The target is HigB, a bacterial endoribonuclease. The site is formed by its N-terminal helical region, a loop rich in nonpolar side chains and a short stretch of strand. The binder is a nanobody, numbered sequentially along its chain rather than by an antibody scheme. All structures and outcomes here are computed, and none is measured.

Target sequence: MPRIKIILDVIEVAQTLEELDIIGFGFHALTGDKAGRYAITVLRNWRITFGWCNAEAIDIDLEDYHGK

Starting nanobody: QVQLVESGGGLVQAGDSLRLSCAASGRTDGTKIAGWFRQALGKEREFVAVILLKFGLAYYTDSVKGRFTISRDNAKNTVYLQMNSLKPEDTAVYYCARGVLSEDDDYESPGVYEYWGQGTQVTVSS

Each trial is compared with the best design so far, called the reference, which at first is the starting nanobody. Changes are always to the binder.

## Trial 1

Changing lysine 32 to valine, in CDR1, gives a better predicted interface. The lysine makes no lasting contact, whereas valine rests against the target's Ile22 and Ile23. The binder's Leu52 and Leu101 also reach target Ile6, and its Val100 reaches Ile23. A compact nonpolar side chain probably suits the two isoleucines better than a long, charged one. This design becomes the reference.

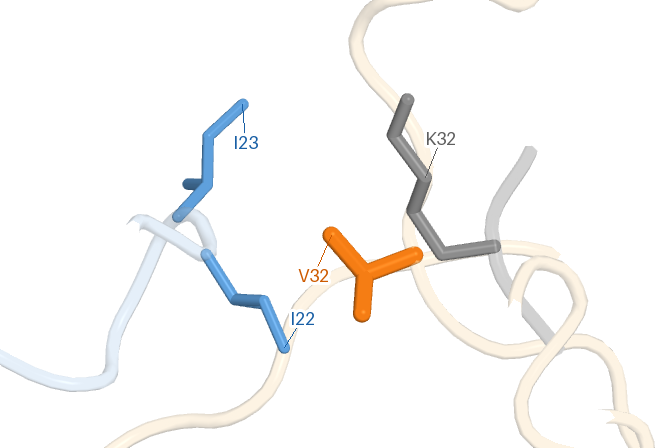
Lysine 32 to valine beside Ile22 and Ile23, with the old side chain gray, the new one orange and target residues blue. Dashes in these pictures mark polar contacts in a single prediction; only those that persist from model to model count as bonds in the text.

## Trial 2

With leucine 57 to isoleucine, tyrosine 59 to aspartate and glutamate 103 to leucine, the binder is predicted to stick far worse. No reliable pose emerges. In the reference, CDR2's Leu57 and Tyr59 cover the target helix around Asp9, and CDR3's Glu103 lies against target Thr41. An aspartate near Asp9 might be repelled, but the three effects cannot be separated.

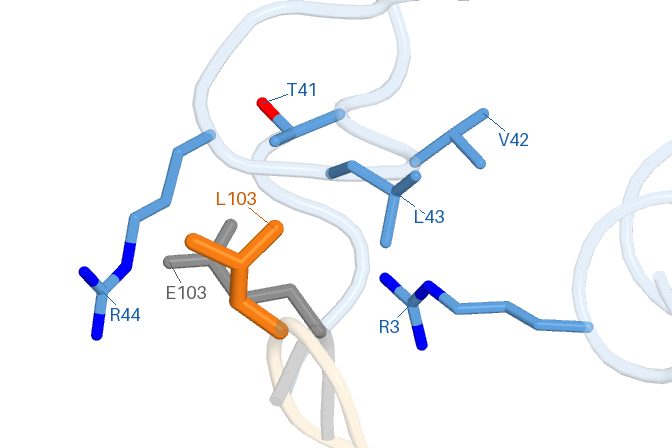
Glutamate 103 to leucine, with target Arg3 and Thr41 to Arg44.

## Trial 3

Under lysine 54 to tyrosine and glutamate 108 to arginine, binding is predicted to be favored. In CDR2, Lys54 only leans on target Glu19, while tyrosine adds a hydrogen bond to it. In CDR3, Arg108 grazes target Pro2, where glutamate had no stable partner. The binder's Leu101 gains a backbone hydrogen bond to Arg3, and its Asp104 meets Leu43. Either change may contribute, and both enter the reference.

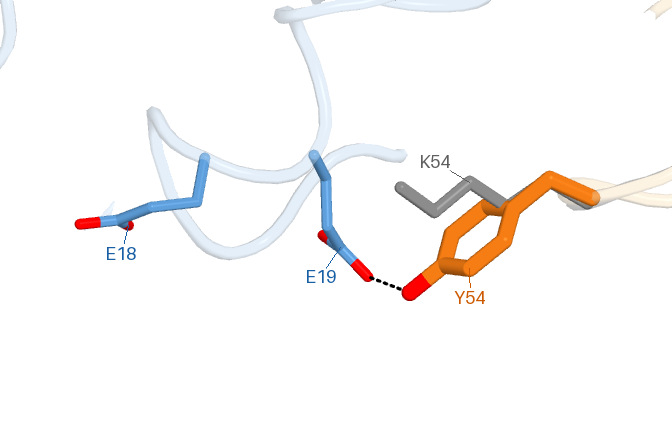
Lysine 54 to tyrosine, with target Glu18 and Glu19.

## Trial 4

For valine 32 to asparagine, tyrosine 54 to phenylalanine and serine 102 to glycine, the predicted interface is far worse. Polar Asn32 hardly reaches target Ile22 and Ile23, and Phe54 lacks the hydroxyl to bond with Glu19. Gly102, in CDR3, keeps the backbone bond to Arg3. The first two changes are plausible causes, though neither is isolated.

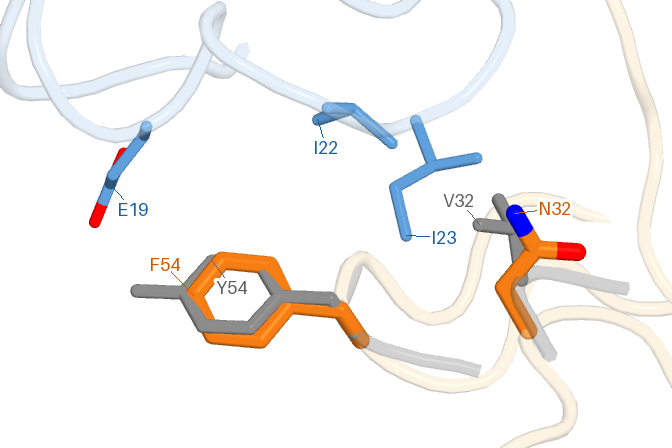
Valine 32 to asparagine and tyrosine 54 to phenylalanine, with target Glu19, Ile22 and Ile23.

## Trial 5

The binder bearing tyrosine 59 to phenylalanine is expected to hold far less well, and has no dependable pose. Tyr59 lies against target Lys5 and Ile6 and hydrogen-bonds to Asp9. Only the hydroxyl is removed, which suggests that this bond is an important anchor.

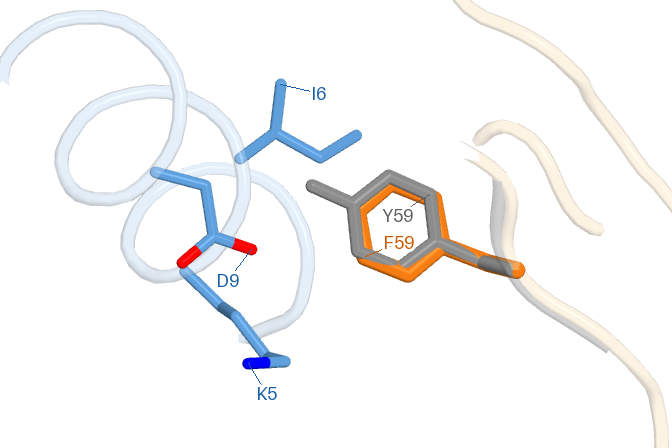
Tyrosine 59 to phenylalanine, laid onto the earlier pose, with target Lys5, Ile6 and Asp9.

## Trial 6

With tyrosine 59 to methionine and arginine 108 to tyrosine, predicted binding is strongly disfavored. The pose is again uncertain. Methionine offers neither a ring for target Lys5 and Ile6 nor a hydroxyl for Asp9. That could suffice, although position 108 may contribute.

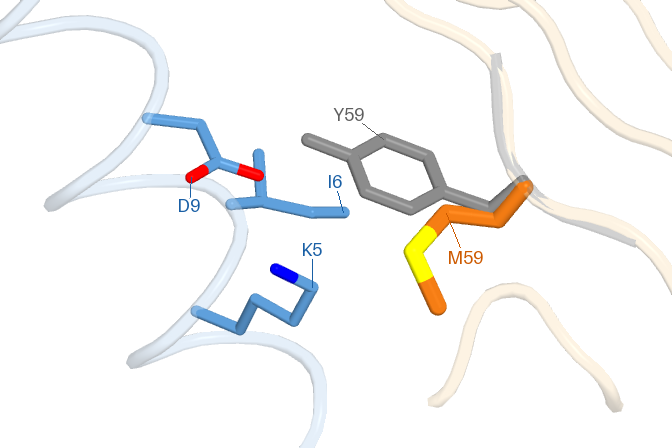
Tyrosine 59 to methionine, laid onto the earlier pose, with target Lys5, Ile6 and Asp9.

## Trial 7

Tyrosine 59 to serine with leucine 101 to arginine gives a much poorer predicted interface. No convincing pose is found. Serine has a hydroxyl but is probably too short to reach target Asp9. Arginine puts a charge where leucine touched Ile6, close to the target's like-charged Arg3.

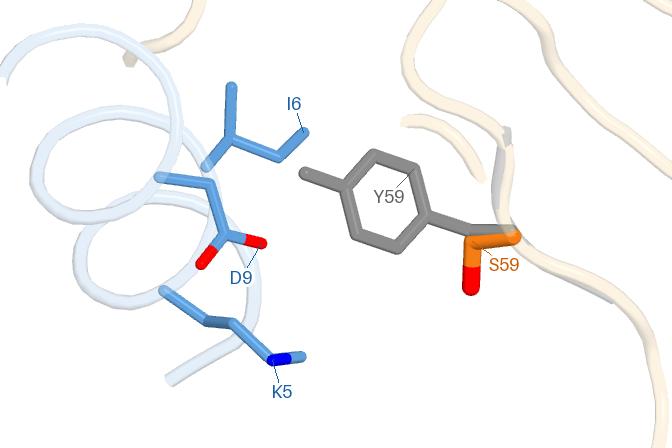
Tyrosine 59 to serine, laid onto the earlier pose, with target Lys5, Ile6 and Asp9.

## Trial 8

Carrying leucine 57 to valine and aspartate 104 to leucine, the binder is predicted to stick worse. Leu57 spans target Asp9, Val10 and Val13, but the shorter valine reaches only Val13. In CDR3, Leu104 loses aspartate's contact with target Leu43, so a nonpolar side chain does not guarantee packing. Contacts with Ile23 and Arg3 also thin out.

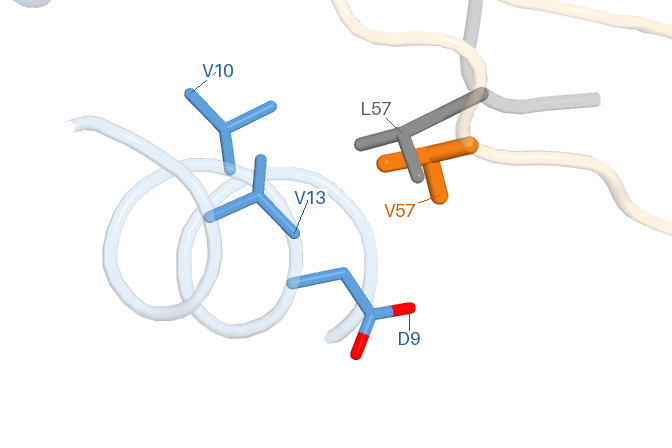
Leucine 57 to valine, with target Asp9, Val10 and Val13.

## Trial 9

Under valine 32 to histidine, tyrosine 54 to isoleucine and tyrosine 107 to isoleucine, modelled binding is heavily disfavored. Each position gives something up: His32 loses target Ile22, Ile54 leaves Glu19, and CDR3's Ile107 keeps Ile6 but loses Pro2. These losses may add together.

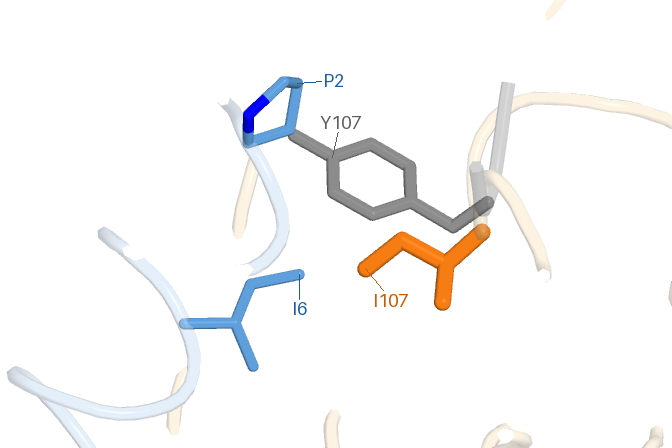
Tyrosine 107 to isoleucine, with target Pro2 and Ile6.

## Trial 10

For leucine 57 to arginine, leucine 101 to aspartate and serine 102 to glycine, the computed interface is far worse. The binder cannot be placed reliably. Two leucines that covered largely nonpolar parts of the target helix now carry charges, which are costly to bury and may explain the result.

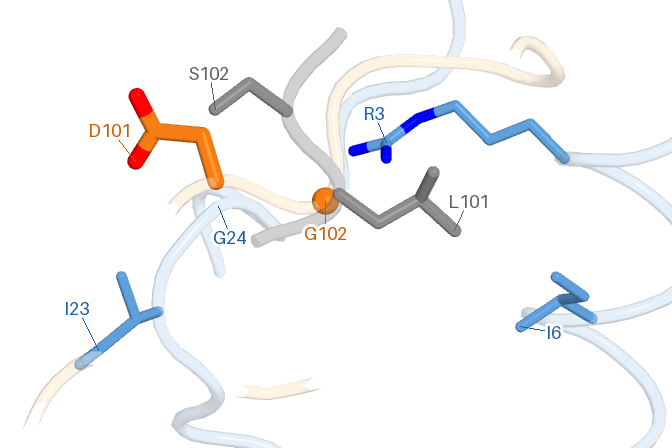
Leucine 101 to aspartate and serine 102 to glycine, laid onto the earlier pose, with target Arg3, Ile6, Ile23 and Gly24.

## Trial 11

With leucine 101 to serine, aspartate 104 to threonine and tyrosine 107 to tryptophan, the binder is expected to hold less well. Ser101 trades target Arg3 and Ile6 for Ile23, bonding to its backbone. Thr104 loses Leu43, Trp107 loses Pro2, and the binder's Val32 leaves both its isoleucines. The new bond apparently cannot repay the lost packing.

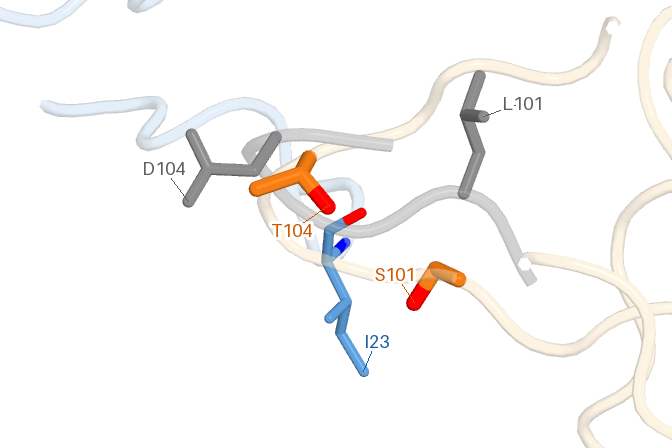
Leucine 101 to serine and aspartate 104 to threonine, with the old binder laid onto the new pose and target Ile23 drawn.

## Trial 12

Under valine 32 to tyrosine and tyrosine 107 to aspartate, binding is predicted to be disfavored. Tyr32 still meets target Ile22 and Ile23, but the binder's Val100 loses Ile23, perhaps displaced by the ring. Small, charged Asp107 only brushes Ile6, where tyrosine covered both it and Pro2.

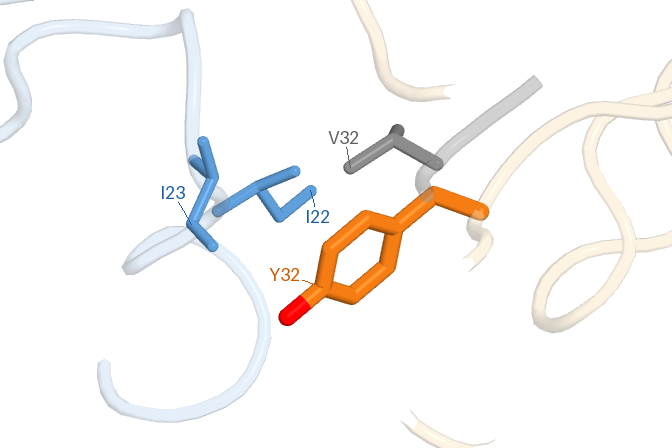
Valine 32 to tyrosine, with target Ile22 and Ile23.

## Trial 13

Leucine 52 to valine, serine 102 to glycine and serine 109 to leucine together give a better predicted interface. In CDR2, Val52 makes less contact with target Ile6 than leucine did. Gly102 keeps the backbone bond to Arg3, and CDR3 position 109 stays clear of the target. The binder's Glu103 gains a hydrogen bond to the Arg44 backbone, while its Phe55 loses Ile22. Glycine may let the loop settle differently, but no single change can be credited. All three pass into the reference.

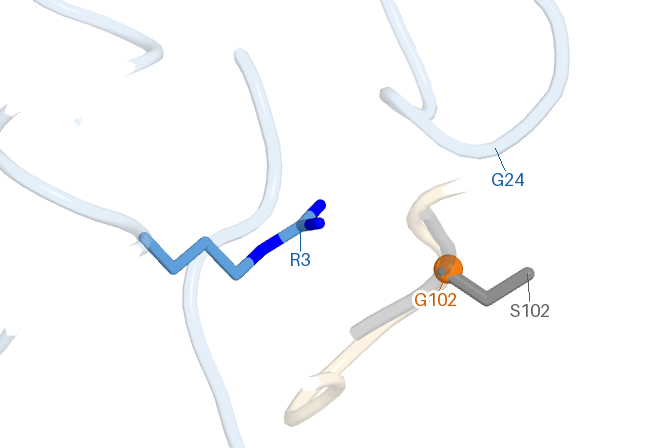
Serine 102 to glycine, with target Arg3 and Gly24.

## Trial 14

The binder bearing tyrosine 54 to phenylalanine and glycine 102 to threonine is predicted to stick worse. Phe54 still touches target Glu19 but loses the hydrogen bond, while Thr102 retains the backbone bond to Arg3. The missing hydroxyl is the visible loss, though threonine could also constrain the loop.

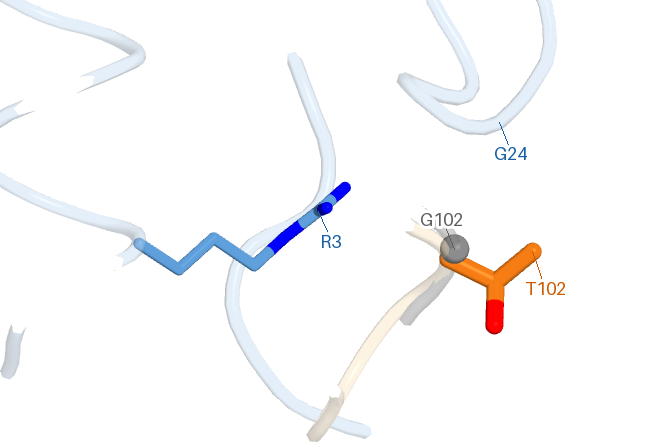
Glycine 102 to threonine, with target Arg3 and Gly24.

## Trial 15

Under valine 52 to proline, predicted binding is strongly disfavored. No trustworthy pose remains. Valine's faint contact with target Ile6 cannot explain this. Proline restricts the backbone and lacks an amide hydrogen, so it may distort CDR2.

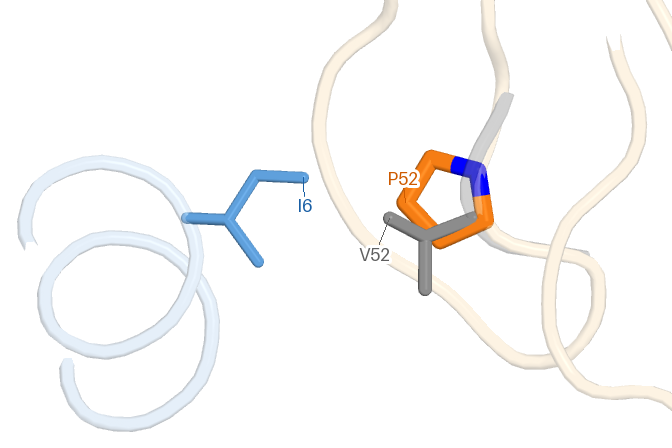
Valine 52 to proline, laid onto the earlier pose, with target Ile6.

## Trial 16

For valine 32 to tyrosine and glutamate 103 to aspartate, the modelled interface is far worse. Tyr32 exchanges target Ile23 for Phe25. The shorter Asp103 forms a salt bridge with Arg3 but gives up Thr41, Leu43 and Arg44, and the binder's Asp104 loses its backbone bond to Val42. The salt bridge seems a poor trade for contact along the strand.

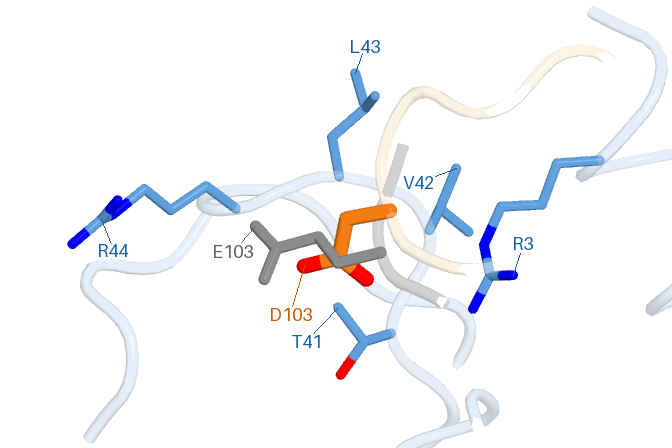
Glutamate 103 to aspartate, with target Arg3 and Thr41 to Arg44.

## Trial 17

With arginine 108 to glutamine, the binder is expected to hold less well. Both side chains merely skim target Pro2, so direct contact does not explain the difference. The binder's Asp104 loses its backbone bond to Val42 while its Phe55 regains Ile22, hinting at an indirect effect on the loop.

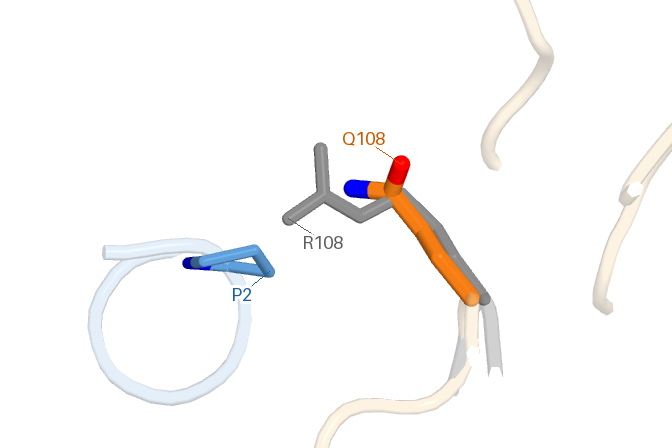
Arginine 108 to glutamine, with target Pro2.

## Trial 18

Under leucine 57 to glycine, computed binding is heavily disfavored. The pose becomes unreliable. Removing the side chain leaves nothing at this position to cover target Asp9, Val10 and Val13, and may also loosen CDR2.

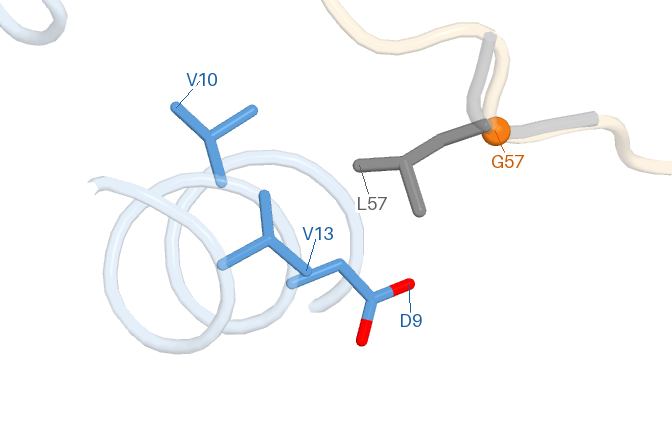
Leucine 57 to glycine, laid onto the earlier pose, with target Asp9, Val10 and Val13.

## What the predictions favor

The best design comes from trial 13 and carries Val32, Val52, Tyr54, Gly102, Arg108 and Leu109. It has a confidently modelled interface and is predicted to bind far better than the start.

Final nanobody: QVQLVESGGGLVQAGDSLRLSCAASGRTDGTVIAGWFRQALGKEREFVAVIVLYFGLAYYTDSVKGRFTISRDNAKNTVYLQMNSLKPEDTAVYYCARGVLGEDDDYRLPGVYEYWGQGTQVTVSS

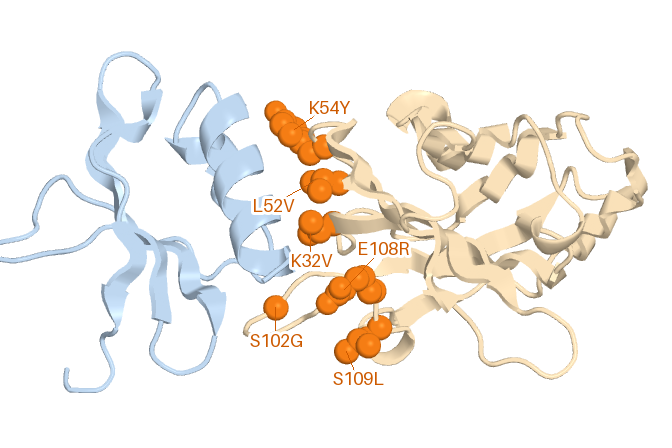
The final complex, with the target pale blue, the binder pale orange and side chains that differ from the start as orange spheres.

The predictions favor nonpolar cover for the target's helix and loop. Binder Phe55 and Leu57 lie over target Val10 and Val13, Leu101 and Tyr107 meet Ile6, compact Val32 meets Ile22 and Ile23, and Val100 adds to the cover on Ile23.

They also favor tyrosines facing the target's acidic residues: Tyr59 for Asp9 and, less firmly established, Tyr54 for Glu19. In CDR3, the backbone at 101 and 102 bonds to target Arg3, while Glu103 and Asp104 engage Thr41 to Arg44. Arginine is preferred to glutamine at 108, despite little contact.

The changes to avoid, on these predictions, are removing the hydroxyl at 59, stripping the side chain at 57 and placing proline at 52. On weaker evidence from combined changes, they also include charges at 57, 101 or 107, polar or bulky residues at 32, and a shorter side chain at 103.